# Fitting an antibody Fv to the helical face of a THUMP domain

An arginine near the end of a helix stood out at this site, held between an aspartate and a tyrosine of the starting antibody. It belongs to the target, the THUMP domain of ribosomal RNA large subunit methyltransferase K/L from Mannheimia succiniciproducens. All structures and binding effects here were computed, not measured, and may be mistaken.

Target: TQYRALLWSRLSSRILLPIVKTKIYSDLDLYSAVVRQNWLAYFDERVRFLVDFNGTNREIRHTQFGAMRVKDGIVDYFERNGKARPNVDKDYPDIRIHAYLNRDDLVLSLDL

Starting Fv: VH: EVTLKESGPALVKPTQTLTLTCTFSGFSPGSPVDDFGWIRQPPGKALEWLANIYENDGKSYNPSLKNRLTISKDTSKNQVVLTMTNMDPVDTATYYCARLFARTFDVWGQGTMVTVSS VL: DIQMTQSPSSLSASVGDRVTITCLASEDIDNYLAWYQQKPGKAPKLLIYAAKFLQSGVPSRFSGSGSGTDYTLTISSLQPEDFATYYCQQNYNYPYTFGGGTKVEIK

The two are predicted to dock like this:
Amino acid sequence: TQYRALLWSRLSSRILLPIVKTKIYSDLDLYSAVVRQNWLAYFDERVRFLVDFNGTNREIRHTQFGAMRVKDGIVDYFERNGKARPNVDKDYPDIRIHAYLNRDDLVLSLDL
Amino acid sequence: EVTLKESGPALVKPTQTLTLTCTFSGFSPGSPVDDFGWIRQPPGKALEWLANIYENDGKSYNPSLKNRLTISKDTSKNQVVLTMTNMDPVDTATYYCARLFARTFDVWGQGTMVTVSS
Amino acid sequence: DIQMTQSPSSLSASVGDRVTITCLASEDIDNYLAWYQQKPGKAPKLLIYAAKFLQSGVPSRFSGSGSGTDYTLTISSLQPEDFATYYCQQNYNYPYTFGGGTKVEIK
Repeated sequence: TQYRALLWSRLSSRILLPIVKTKIYSDLDLYSAVVRQNWLAYFDERVRFLVDFNGTNREIRHTQFGAMRVKDGIVDYFERNGKARPNVDKDYPDIRIHAYLNRDDLVLSLDL
Repeated sequence: EVTLKESGPALVKPTQTLTLTCTFSGFSPGSPVDDFGWIRQPPGKALEWLANIYENDGKSYNPSLKNRLTISKDTSKNQVVLTMTNMDPVDTATYYCARLFARTFDVWGQGTMVTVSS
Repeated sequence: DIQMTQSPSSLSASVGDRVTITCLASEDIDNYLAWYQQKPGKAPKLLIYAAKFLQSGVPSRFSGSGSGTDYTLTISSLQPEDFATYYCQQNYNYPYTFGGGTKVEIK
């Protein structure tokens, strides 16, 4: 029983690497926080990615909109650095990016 | 609130180089405004995108203008500068600078009319 | 280059009418589309971004829809201040390109 609970805990654990912790007060703040990150330190433009956005606040009222802004920031980062845009793949992503918004507090993490 | 104002000559002779300056002001705390673009509009015609400059000093240019364009930014002076070489009467237009946010132009200057004529 | 074909080029409508303007891209632009309003002698004003999201301060009578290559701007109940020229713009790929405009006039 204790062995099953311990094994199940390890199998259900997710490792999230936080890469951004910041306050955002607008969708410009959200976009700016994302586009300024050094995404090439984590993956290159050949990676397929998916953004999961959780939480809302007064300015980011829909999670789908939040996800779009994070996607836009990542894509724009690559293009501003002379790279092709990485593709989004909802079914078979190589990397997931988790965004969690609690009031003004944003945490962006990689799901490894 | 962000504001932008274009300045430069109203009249330019063919073959001359046009230099336009966009002066920007107004910032929200924690929300820097540091991406800009230039767009032009010939009289009675549609808008044409010219160039973008980004916070990281990256630049994008309309390829149809064949290296006639140079965009630069001096944040210490709150200025964005566009230089366009070898002006021709077909380049007569109102030139706008605009703030770029996620690939869209959400704040525009009033525009400056540039006529290219002998 | 991605061509943006906008229709109609002009239309006449009465206050209170529902107005629709269409914009056709020469290839899939994945909702990377903006709508601008321009009054004579004035700079363009952003209305809609990412095909369907309203810019702050824009009245709720404006809406955007569509996907892929086909996009629509709708004004649900035309007001006197809405007489202007409307432009779509793709921002999917460089160069950014604009539609030819739709002039909305009072009948």

Antibody residues carry VH or VL, and the rest are the target's. Numbering runs sequentially along each chain, without an antibody scheme. The parent sequence means the best design at the time.

## The acidic patch and its surroundings

The first trial, VH R103Y, replaced a CDR-H3 arginine that formed salt bridges with D76 and E79 while lying near the positive R85. It was expected to hurt binding badly. No reliable pose emerged, probably because a neutral ring cannot balance two carboxylates.

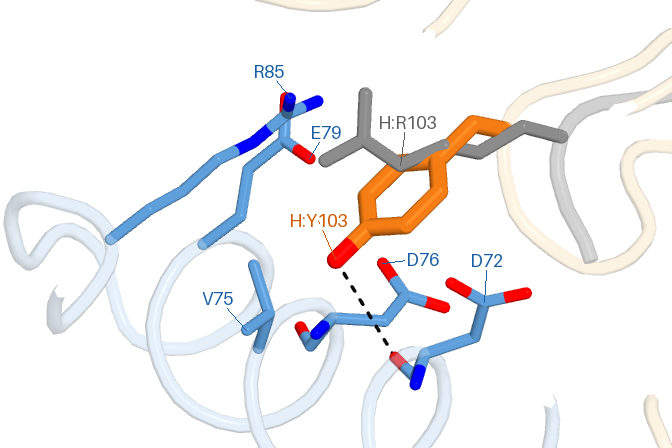
VH R103Y near D72, V75, D76, E79 and R85, with the old side chain gray, the new one orange and target residues blue. Only one of the repeated predictions is pictured each time, with dashes for its possible hydrogen bonds; the text counts only contacts that most of the models share.

VH S31I/G58K/T104V changed one residue in each heavy-chain CDR, of which only VH G58 reached the target, grazing R80. The predicted harm was large, and the complex could not be placed with confidence. A lysine beside R80 might be repelled, though the trial did not separate the substitutions.

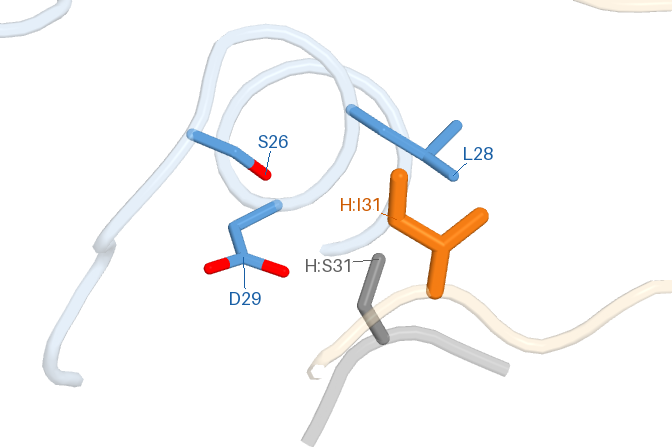
VH S31I with target S26, L28 and D29.

Next, VH G30Y, at a position without lasting contact, accompanied VL Y32F, which removed a CDR-L1 hydroxyl from a residue hydrogen bonded to K71 and D72. Little change in binding was expected. The phenylalanine lay against M68, D72, V75 and R85, and several neighboring contacts shifted, so new packing may have offset the lost hydrogen bonds. The parent sequence was retained.

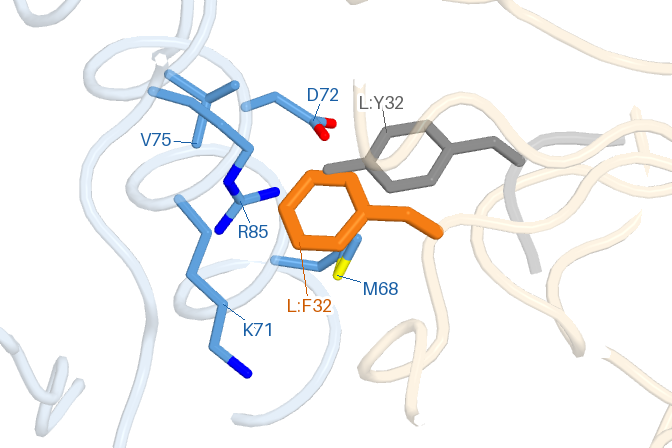
VL Y32F among target M68, K71, D72, V75 and R85.

In VH S31I/E55D/L100F, the only original residue engaging the target was VH E55 in CDR-H2, salt-bridged to R36. The prediction came out about level, and the set was not kept. The shorter aspartate paired with R80 instead, plausibly trading one ion pair for another. VH F100 only brushed D76, and VH I31 found no steady partner.

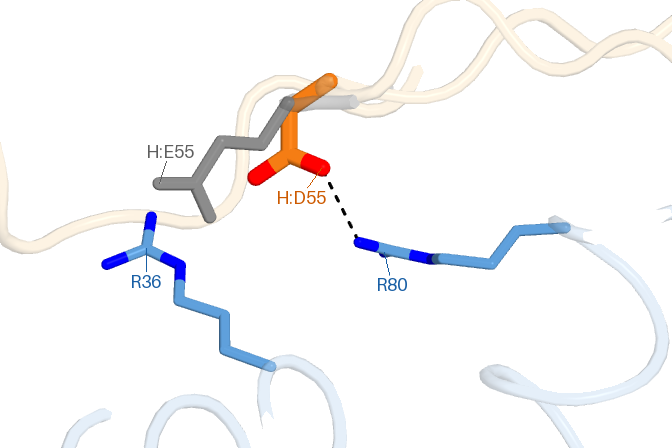
VH E55D with target R36 and R80.

## CDR-H3 and the light-chain aromatics

VH S31F/A102L was tried with VL Y92N. The serine had no steady contact, the alanine rested on Y31, and the CDR-L3 tyrosine held R85 through packing and a backbone hydrogen bond. Together they were expected to hurt severely, leaving no dependable pose. Leucine may have crowded Y31, or R85 may have needed the ring, but neither was tested alone.

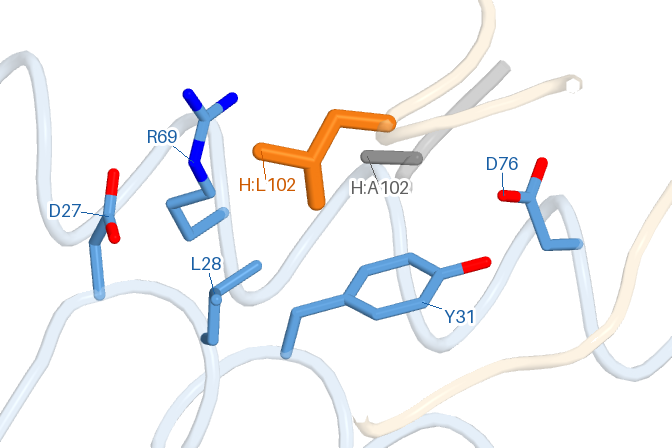
VH A102L with target D27, L28, Y31, R69 and D76.

Another trial combined VH R103N with VL Y32N/P95L, altering the partner of D76 and E79, the partner of K71 and D72, and a proline outside the contact surface. Binding was expected to suffer greatly. Again no trustworthy pose resulted. Losing the arginine could suffice, judging from VH R103Y, although the VL substitutions may have contributed.

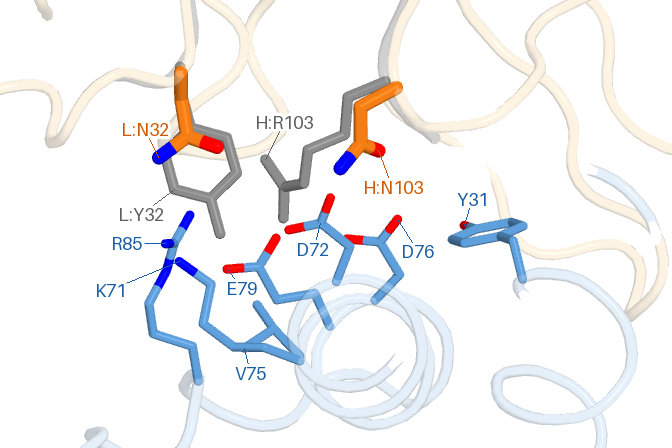
VH R103N and VL Y32N, laid onto the parent sequence's pose, with target Y31, K71, D72, V75, D76, E79 and R85.

VH F101W with VL F53Y exchanged two aromatics, the first nestled among D27, L28, Y31 and R69, the second lying on F65 and M68. The pair was expected neither to help nor to hurt, and was dropped. Tryptophan kept every partner but Y31, and tyrosine kept both, suggesting some latitude in ring type.

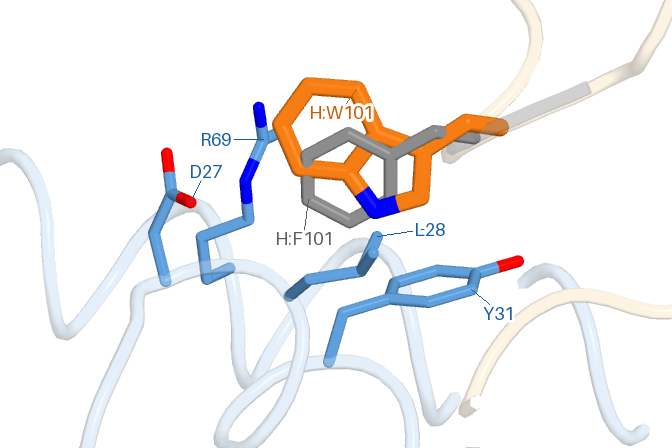
VH F101W among target D27, L28, Y31 and R69.

VH D106I replaced an aspartate at the base of CDR-H3 that made no lasting target contact. This substitution was expected to help, and it entered the parent sequence. Isoleucine made no steady contact either, so the contacts did not explain the gain. An effect on loop shape or net charge was possible.

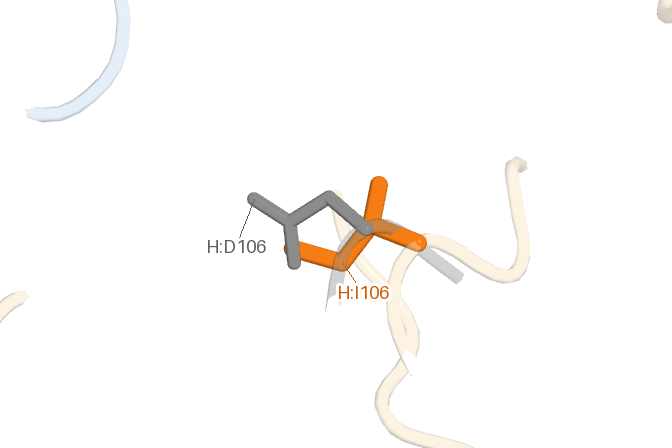
VH D106I, with no target residue close enough to draw.

## The rim around R36 and R80

VH E55Q removed the charge that paired with R36 while preserving side-chain length. It was expected to hurt. Glutamine merely skimmed R36, and VH V33 lost its contact with S32. Since the aspartate variant had held level, an acid here probably mattered more than exact reach.

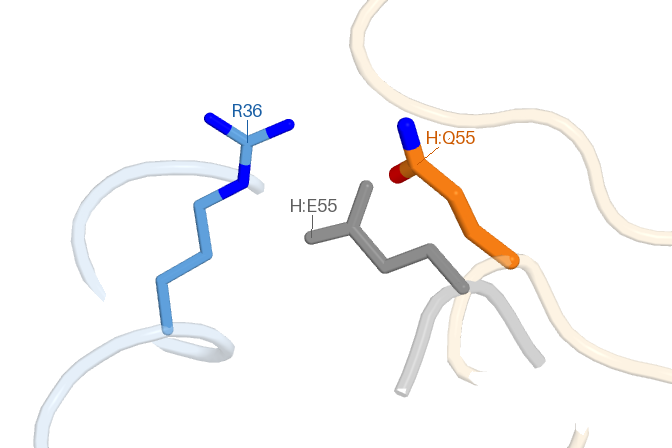
VH E55Q beside target R36.

One position along, VH N56D put an acid where asparagine had lightly touched R80. The expected damage was large. Aspartate sat against R80 without forming a salt bridge, which did not explain so steep a drop. An unpaired charge in an already acidic loop may have been costly.

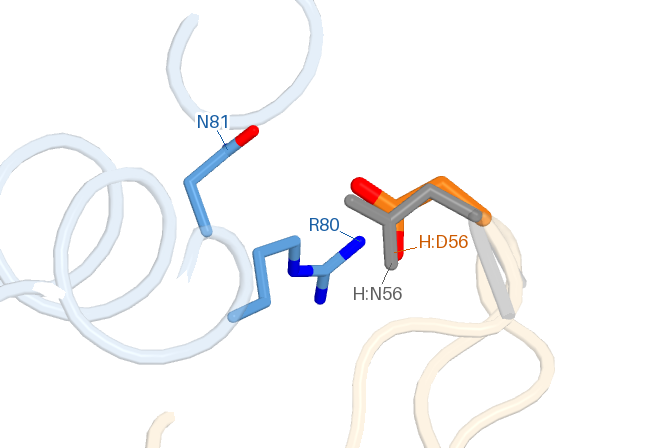
VH N56D with target R80 and N81.

VH G58S, at a CDR-H2 glycine then without steady contact, was paired with VL F53Y, on the CDR-L2 ring covering F65 and M68. The combination was expected to help, and both were carried forward. Serine hydrogen bonded to the backbone of R80, while tyrosine preserved the existing packing. The new bond was a plausible cause, though neither substitution was isolated.

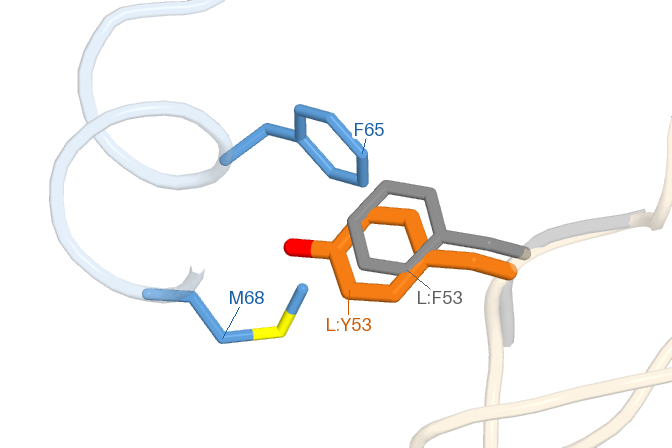
VL F53Y against target F65 and M68.

VH D34M/T104D came with VL N93G. Neither VH residue had a steady partner, and the CDR-L3 asparagine just reached R85. Expected to help, all three joined the parent sequence. None of the new residues held a target contact, but VH A102 gained a backbone hydrogen bond to R80, so the loops may have settled differently.

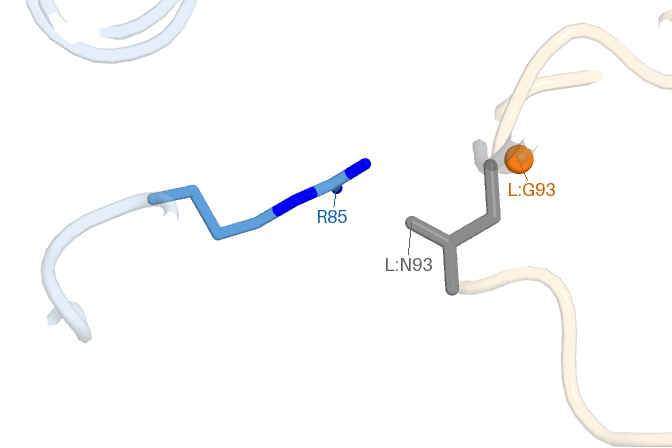
VL N93G near target R85.

VH Y54Q replaced the CDR-H2 ring that lay against R80. The change was expected to hurt. Glutamine still touched R80, and VH N56 and VH S58 now packed there too, but the backbone bond from VH A102 disappeared. A flat ring probably positioned the arginine better than a flexible amide.

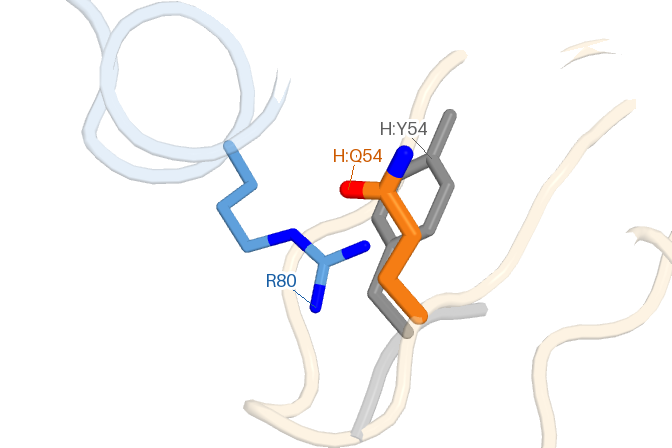
VH Y54Q beside target R80.

VH S31T added a methyl group to a CDR-H1 serine that by then had a backbone hydrogen bond with R36. Predicted binding hardly moved, and the serine stayed. Threonine only grazed R36, suggesting that this bond contributed little.

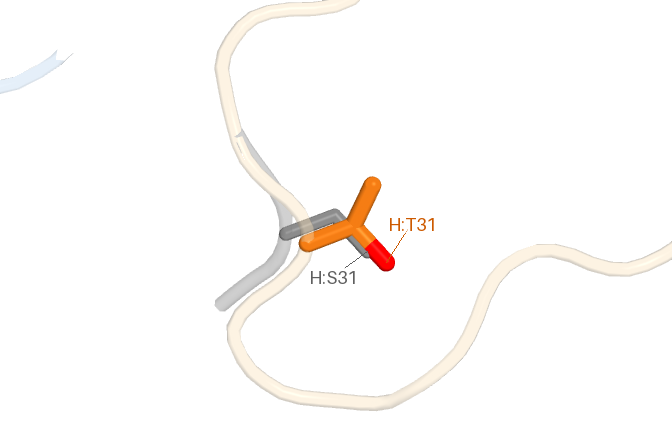
VH S31T, with no target residue near enough to show.

## CDR-L3 and the R85 loop

VH R103Y was combined with VL Y92D/Y94Q. The arginine had bridged D76 and E79, VL Y92 had packed and hydrogen bonded with R85, and VL Y94 had brushed E79. This set was expected to hurt greatly and was discarded. VH Y103 lay against D72, D76 and R85, VL D92 kept the backbone bond and added a salt bridge to R85, and VL Q94 still brushed E79. VL N91 and VL Y96 gained hydrogen bonds, while VH A102 lost its bond to R80. The new contacts apparently could not replace the arginine's salt bridges, consistent with its earlier replacements.

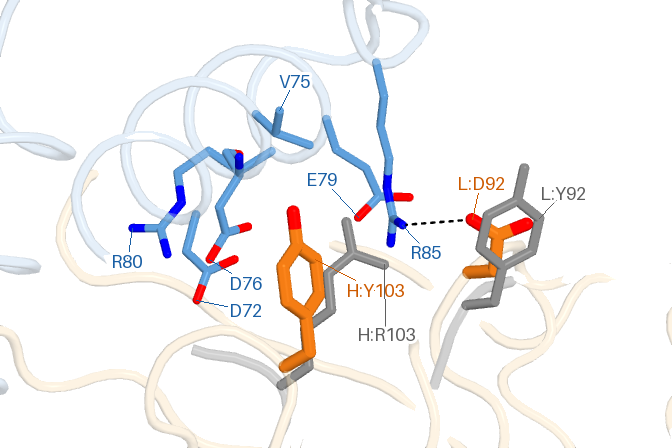
VH R103Y and VL Y92D with target D72, V75, D76, E79, R80 and R85.

## The whole interface

The best design carried VH D34M/G58S/T104D/D106I and VL F53Y/N93G. It was predicted to bind far better than the start, with a confidently modelled interface.

Best design: VH: EVTLKESGPALVKPTQTLTLTCTFSGFSPGSPVMDFGWIRQPPGKALEWLANIYENDSKSYNPSLKNRLTISKDTSKNQVVLTMTNMDPVDTATYYCARLFARDFIVWGQGTMVTVSS VL: DIQMTQSPSSLSASVGDRVTITCLASEDIDNYLAWYQQKPGKAPKLLIYAAKYLQSGVPSRFSGSGSGTDYTLTISSLQPEDFATYYCQQNYGYPYTFGGGTKVEIK

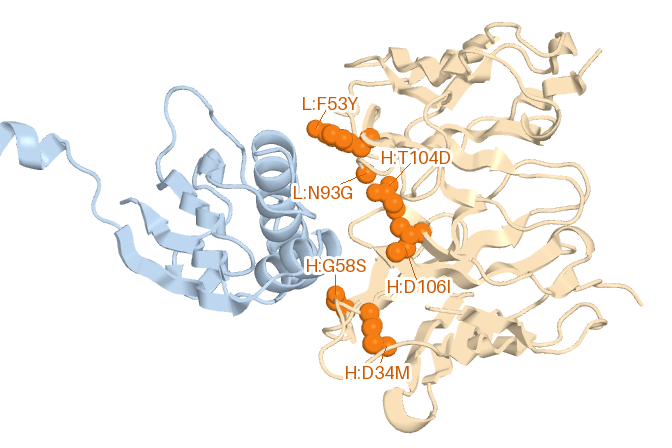
The final complex, with the target pale blue, the binder pale orange and side chains that differ from the start as orange spheres.

The predictions most consistently favored arginine at VH 103, facing D76 and E79. Around R80, they favored the ring of VH Y54 and the neutral VH N56 and VH S58, both finally hydrogen bonded to its backbone, alongside the untested salt bridge from VH D35. An acid at VH 55 suited the nearby arginines.

The favored designs also kept aromatics at VH 101 near L28 and R69, at VL 49 and VL 53 over F65, and at VL 92 against R85, with a small VH A102 on Y31. Substitutions outside direct contact were worth exploring, as VH D106I showed.

The predictions argued against replacing VH R103, neutralizing VH E55, removing the VH Y54 ring or putting aspartate at VH 56. Lysine at VH 58 and leucine at VH 102 were also suspect, though only tested in combinations.